Designing a minibinder against CdiI

CdiI is an immunity protein of bacterial contact-dependent growth inhibition, and this one comes from the Pseudomonadaceae. The site on it combines helices bearing aromatic and charged side chains with loops rich in acidic residues.

Target sequence: MKKIVSFKDLKCLSNYELWKSGWENKNEIDIFSYISYEIRPEDLLILGKLVFPDFILDRGAVILEMNYEAEKFNGWMARFEDDIQSVERFVNHTHIYDIFSGCSEDVEDEIFEQLAHMLSLSWRLILKEKFPDRDFSVLLSCSDQDYGPTITFFQK

Starting minibinder, 91 residues: HSERSRRRIRNRKLLRDMTKYVNGKLDKLVRENEPSKAELEEAIEEILADRGGFAEIIEAVGADDEEFEEMLEAARYQAQKFINAVAGDDD

Structure prediction before any mutation:
């Protein structure tokens, strides 16, 4: 028997571990127990829009909808002289921590790093599914000189 | 969370807010004025020198002076990355 891991084993799930510690039968409690008791189905659908995001196709550029503002996009197209690859790389650039800027909880760096790896995989897969005739690079950066990990993508 | 962990979390929030502030001002300059790379680099130093511009961020995060000074250098690095992306790095 061999376990095949789709993305890295989850680590440092302190809220999950605390929740699990409150059960008498903790040997029977796992992450799917957590999903069953704690996660509303609609929250999972909403998170699906982060994991499998929507895109805007504008003048040949493929842009994350969550980063797209038409007037700003027009400005960047002009600044980069309609270079699609440069515009995509710049506009799709996303700091993972920024997505959770409204979160009041103190979250360890390892959570954002794991989220970045998960999203890098899911964005690569959905880009291939939605644009099978295009070739994308998806770049993940985990620099100590940044306030958290970043992802961007662009057409080769 | 330990005191070291709380300091790391606070510094992450501080750097993010400072980066958004500095790069927001640079973004506006790029969109409105078509500045040269050299003009953008000068603007970075002017923004970073104006400590008053960061007062609300410092208070909201609860940062001390040492934390703020450490994050100034990191924010300069982030601002430089922004202008390199916008103006090229061939200077």
């Amino acid at each position: 028997m061999k376990k095949i891991v789709s993305f890295k084993d989850l680590k440092c799930l302190s809220n999950y571990e605390l929740w699990k510690s409150g059960w008498e039968n903790k040997n029977e409690i796992d992450i799917f127990s957590y999903i069953s008791y704690e996660i509303r189905p609609e929250d999972l659908l909403i998170l699906g829009k982060l994991v499998f995001p929507d895109f805007i196709l504008d003048r040949g550029a493929v842009i994350l909808e969550m980063n797209y503002e038409a007037e700003k996009f027009n400005g960047w197209m002009a600044r980069f002289e309609d270079d699609i690859q440069s515009v995509e790389r710049f506009v799709n650039h996303t700091h993972i921590y920024d997505i959770f800027s409204g979160c009041s909880e103190d979250v360890e760096d390892e959570i954002f790093e794991q989220l970045a790896h998960m999203l890098s995989l899911s964005w690569r897969l959905i880009l291939k599914e939605k644009f099978p005739d295009r070739d994308f690079s998806v770049l993940l950066s985990c620099s100590d000189q940044d306030y958290g990990p970043t992802i961007t993508f662009f057409q080769k | 969370h330990s005191e070291r962990s709380r300091r790391r979390i606070r510094n992450r929030k501080l750097l993010r807010d400072m980066t958004k502030y500095v790069n927001g001002k640079l973004d506006k300059l790029v969109r409105e004025n078509e500045p040269s790379k050299a003009e953008l680099e000068e603007a970075i130093e002017e923004i970073l020198a104006d400590r008053g511009g960061f007062a609300e961020i410092i208070e909201a995060v609860g940062a001390d002076d040492e934390e703020f000074e450490e994050m100034l250098e990191a924010a300069r690095y982030q601002a430089q990355k922004f202008i390199n992306a916008v103006a090229g790095d061939d200077d």

The binder's first helix runs from the target's acidic D106, E108 and D109, past Y97, D98 and Y147, to W76 and R79. Its fourth helix meets target Q145, D146 and F90. All structures and effects described here are predictions from a structural model, plausible but untested by experiment. Every substitution is in the binder, and each mutant is built on and compared with the current lead, the best design so far.

The first mutant pairs R12M with V86M. Binder R12 lies against target Y97, F112 and Y147, hydrogen bonds to the V107 backbone and forms a salt bridge with D109. Binder V86 touches target W76, R79 and F90. Bearing both substitutions, the binder is predicted to bind less strongly. M12 keeps only the target tyrosines, and M86 loses target R79. Either change could be responsible.

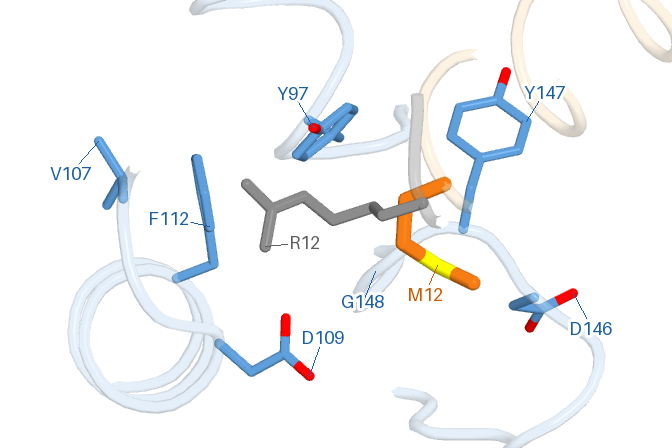
R12M beside target Y97, V107, D109, F112 and Y147, with the old side chain gray, the new one orange and target residues blue. Here and below, any dashes link polar atoms that lie close in one sampled model; the discussion ignores those that don't recur across predictions.

The next mutant makes R12M alone, replacing the same arginine beside target D109. When introduced into this binder, R12M impairs predicted binding. The contacts with target V107, D109 and F112 disappear again, as does the salt bridge from binder R16 to target D98. Methionine can still lie against aromatic rings, but this spot probably also needs arginine's charged, hydrogen-bonding tip.

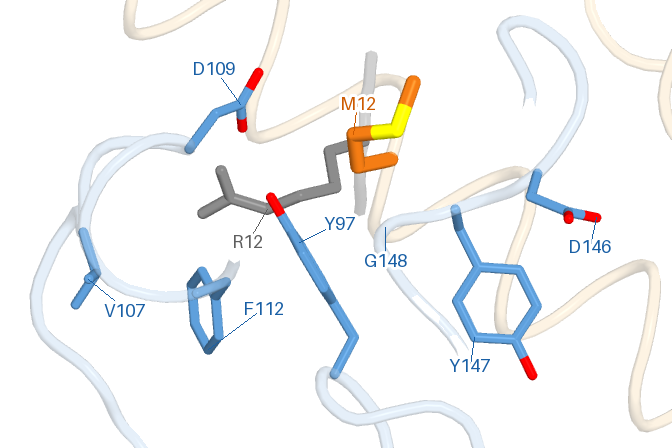
R12M among target Y97, V107, D109, F112 and Y147.

R31L changes an arginine late in the first helix that has no steady contact with the target. Under R31L, modelled binding is better, and this mutant becomes the current lead. The leucine settles against target K72, G75 and W76, while binder D27 gains a salt bridge to K72. A nonpolar side chain likely suits the tryptophan, and removing a positive charge near the lysine may also help.

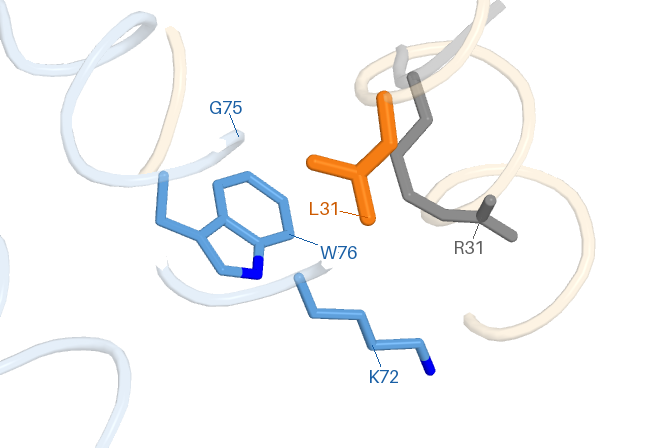
R31L beside target K72, G75 and W76.

V30M and Q78H come together. Binder V30 rests on target W76 and R79, while binder Q78 touches target D146 and hydrogen bonds to the Q145 backbone. With both in place, computed binding falls sharply. M30 keeps the valine's partners, but H78 loses the glutamine's and only grazes target Y147. The ring may fit poorly against this loop, though the longer methionine could share the blame.

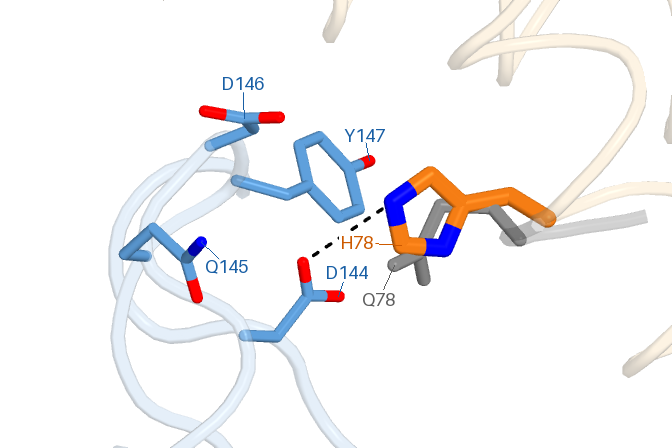
Q78H beside target D144, Q145, D146 and Y147.

F82P replaces a fourth-helix phenylalanine that leans on target F90. Bearing this substitution, the binder is expected to bind far less strongly. The model cannot place it on the target with confidence. Proline removes the aromatic ring and lacks the backbone hydrogen bond donor that a helix relies on, so it may damage both the contact and the fold.

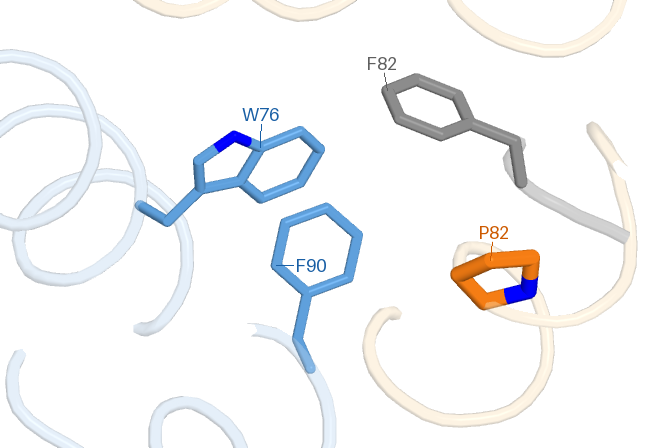
F82P with target W76 and F90.

Another mutant combines R16H, K20R and V30L. Binder R16 and K20 both pair with target D98, R16 also lies along target Y97 and Y147, and V30 touches target W76 and R79. Together, these substitutions impair predicted binding. R20 keeps its salt bridge, but H16 makes a hydrogen bond to D98 instead and trades Y147 for target H95. L30 loses R79. Weaker charge pairing at D98 is one plausible cause.

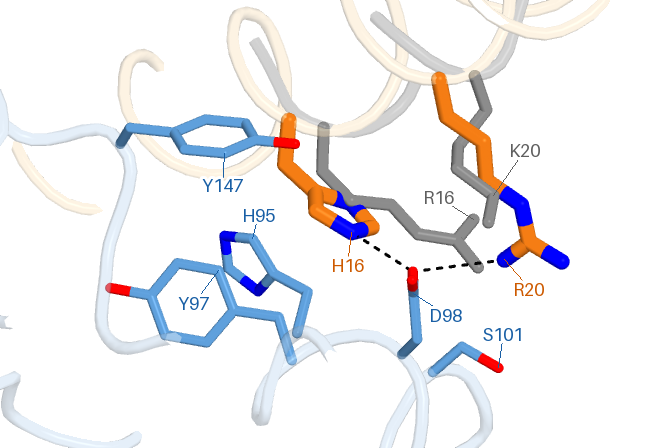
R16H and K20R near target H95, Y97, D98 and Y147.

R12M now appears with K20E and L31E. In the current lead, R12 pairs with target D109, K20 pairs with target D98, and L31 covers target K72, G75 and W76. Under these substitutions, modelled binding is much worse. No reliable arrangement of the complex emerges, so there are no new contacts to read. Beyond the cost of R12M, E20 may repel D98, and E31 may suit the tryptophan poorly.

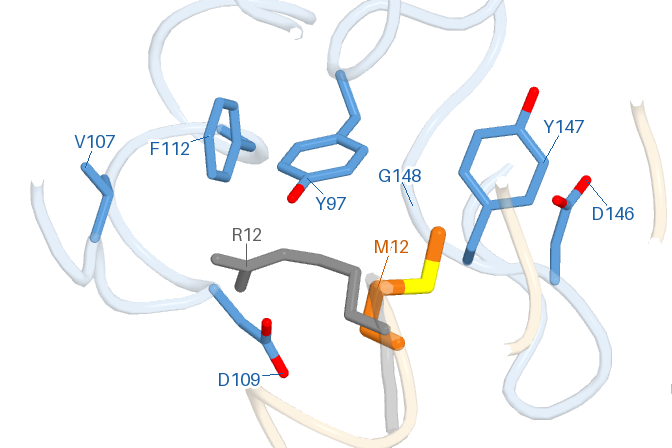
R12M with the mutant laid onto the earlier design's pose, near target Y97, D109, F112 and Y147.

R16Y, T19W and Q78Y introduce aromatic rings. Binder R16 pairs with target D98, T19 touches target Y147, and Q78 meets target Q145 and D146. With the rings in place, predicted binding falls. Y16 hydrogen bonds to target D98 and S101 but cannot form a salt bridge, W19 finds no steady partner, and Y78 shifts to Y147. The added bulk apparently fails to replace what is lost.

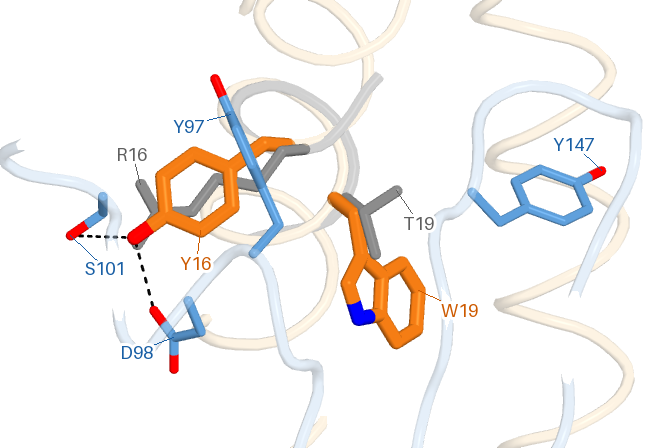
R16Y and T19W near target Y97, D98, S101 and Y147.

D27E lengthens the binder acid that pairs with target K72, while A74K replaces a fourth-helix alanine that only brushes target Q145. Bearing both, the binder is predicted to bind more strongly and becomes the current lead. E27 keeps the salt bridge and reaches target W76. K74 lies against Q145 and hydrogen bonds to the backbone of target D144. Extra reach may help at either position.

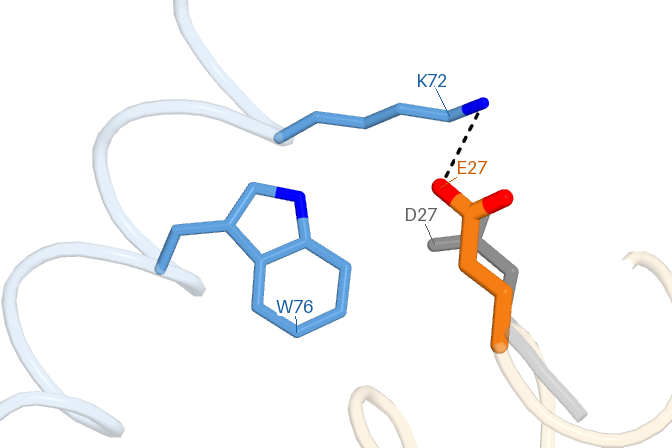
D27E beside target K72 and W76.

Q78S shortens the glutamine that touches target D146 and bonds to the Q145 backbone. When introduced into the current lead, it impairs computed binding. Serine makes only glancing contact with target H95 and D146, and farther away, binder H1 and S5 let go of target E108. Serine may be too small to fill the space beside the loop.

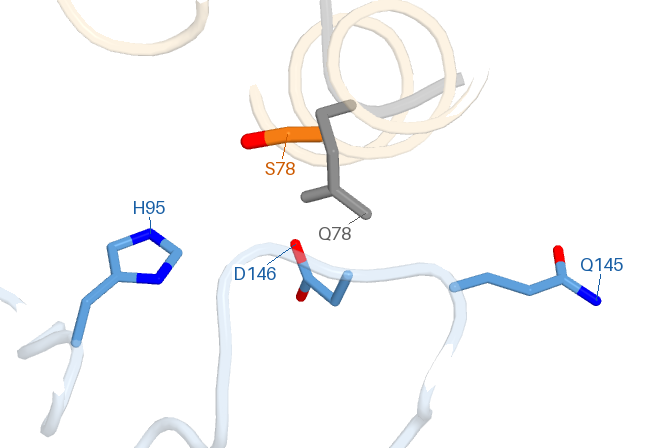
Q78S near target H95, Q145 and D146.

E34N, I44A and A87S alter residues with little contact. Binder E34, in a loop, and A87, in the fourth helix, skim target R79, while I44 in the second helix has no steady target partner. Under this combination, predicted binding is better, and all three pass into the current lead. N34 and the backbone of binder V86 now hydrogen bond to R79, whereas A44 and S87 gain nothing. Those bonds may explain the gain, though this mutant cannot separate the substitutions.

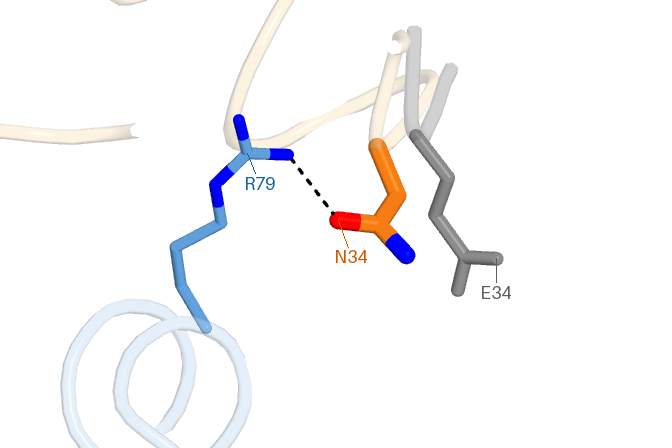
E34N beside target R79.

L15F, Y77N and V86E follow. Binder L15 touches target D146 and Y147, Y77 rests on target Q145, and V86 sits against target W76 and F90. With these substitutions in place, modelled binding falls. F15 adds contact with Q145, N77 loses it, and E86 gains a salt bridge to target R79. Losing the tyrosine, or placing a charge against aromatic rings, may outweigh the additions.

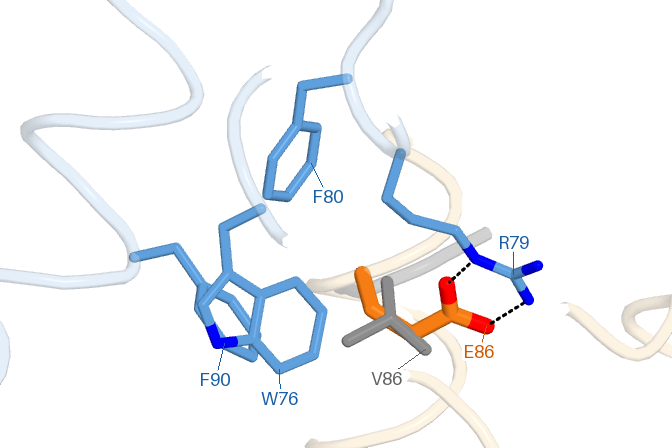
V86E among target W76, R79, F80 and F90.

The next mutant carries R8Y, R12I and V86Y. Binder R8 and R12 pair with target E108 and D109 respectively, and V86 touches target W76 and F90. Bearing these substitutions, the binder is expected to bind much less strongly. Both salt bridges vanish, although Y8 hydrogen bonds to D109. I12 keeps only target Y97 and Y147, and Y86 leaves F90. Stripping positive charge from beside the acidic patch probably contributes.

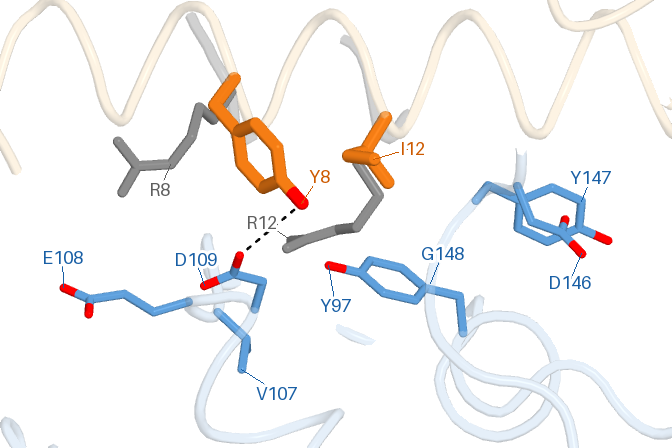
R12I and R8Y near target Y97, V107, E108, D109 and Y147.

R12S, T19V and V30K all lie in the first helix. Binder R12 reaches past target aromatic rings to D109, T19 touches target Y147, and V30 meets target W76 and R79. Introduced together, they severely impair predicted binding. S12 scarcely reaches target Y97 and V19 has no steady contact, while K30 keeps the valine's partners. The missing arginine is again a likely cause, though perhaps not the only one.

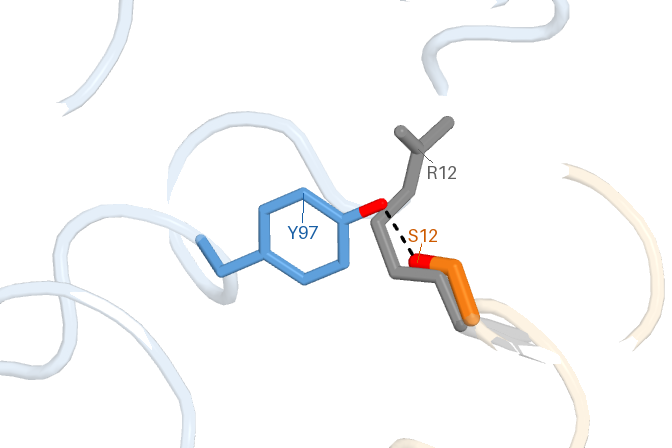
R12S near target Y97, with the old binder laid onto the new pose.

S5R replaces a serine that hydrogen bonds to target E108, and Y21L replaces a first-helix tyrosine with no lasting target contact. Under this pair, computed binding is essentially unaffected, so the current lead stays. R5 forms a salt bridge with E108 and bonds to the backbone of target D106, but binder H1 loses its bonds to those same residues. The exchange may simply cancel out.

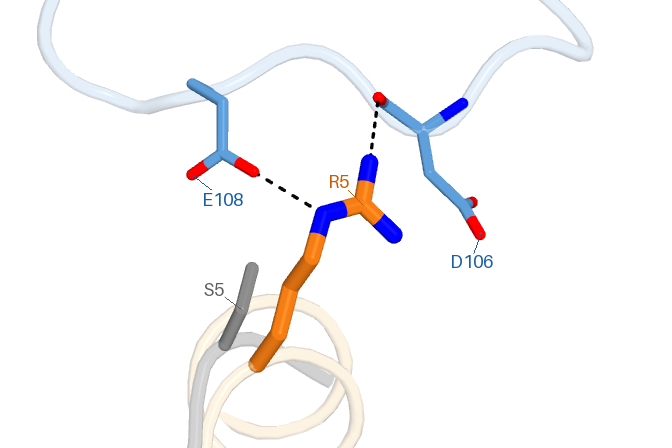
S5R beside target D106 and E108.

N34E and K74S change the binder residues that hydrogen bond to target R79 and the D144 backbone, respectively. With both in place, predicted binding falls. E34 hardly meets R79 despite its opposite charge, and S74 touches target Q145 without bonding to D144. This suggests that at least one of the lost bonds matters.

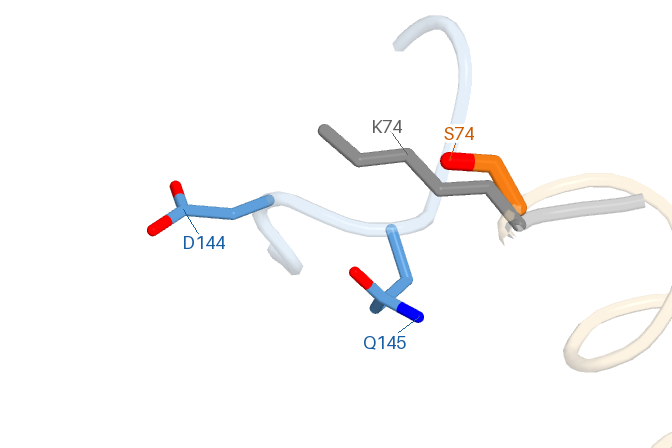
K74S beside target D144 and Q145.

A49G changes a second-helix alanine with no steady target contact, and Q78N shortens the glutamine against target Q145 and D146. Bearing both, the binder is predicted to bind with about the same strength, and the current lead stays. N78 only brushes those residues, while binder K81 gains a salt bridge to D146. That bridge may compensate, and the glutamine's hydrogen bond does not appear essential.

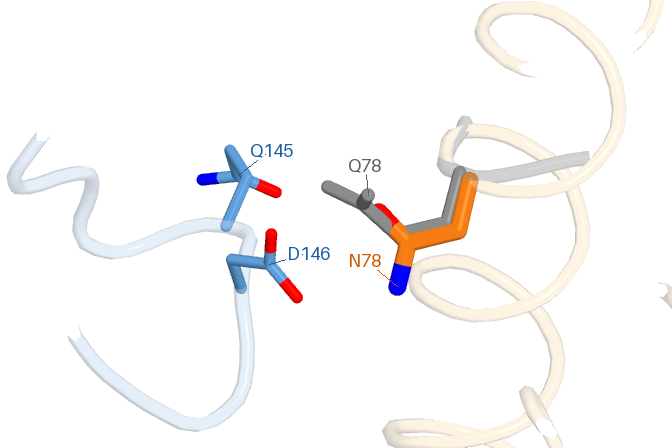
Q78N beside target Q145 and D146.

The best design overall carries D27E, R31L, E34N, I44A, A74K and A87S. It is predicted to bind far better than the start, with a confidently modelled interface.

Final sequence: HSERSRRRIRNRKLLRDMTKYVNGKLEKLVLENNPSKAELEEAAEEILADRGGFAEIIEAVGADDEEFEEMLEKARYQAQKFINAVSGDDD

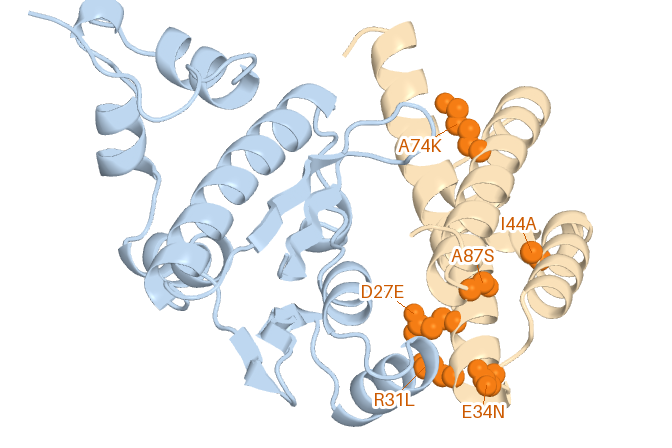
The final complex, with the target pale blue, the binder pale orange and side chains that differ from the start as orange spheres.

The predictions favor a first helix that presents positive charge to the target's acids: binder R8 to target E108, R12 to target D109, and R16 and K20 to target D98. Arginine at position 12 has the clearest support, combining a salt bridge, a backbone hydrogen bond and contact with aromatic rings. Around target W76 and F90, they favor nonpolar side chains, supplied by binder V30, L31, F82 and V86, with the benefit of L31 shown on its own.

At the edges, the favored designs use polar side chains that reach their partners: binder E27 for target K72, N34 for target R79 and K74 for the target's D144 backbone, although these are only tested in combinations. Binder position 78 seems to prefer an amide, glutamine or asparagine, over serine or a ring. The predictions argue against replacing R12 or putting proline at position 82 and, less directly, against acids facing target D98 or the aromatic patch. New contacts appear most useful when they leave the existing charge pairs and nonpolar packing largely intact.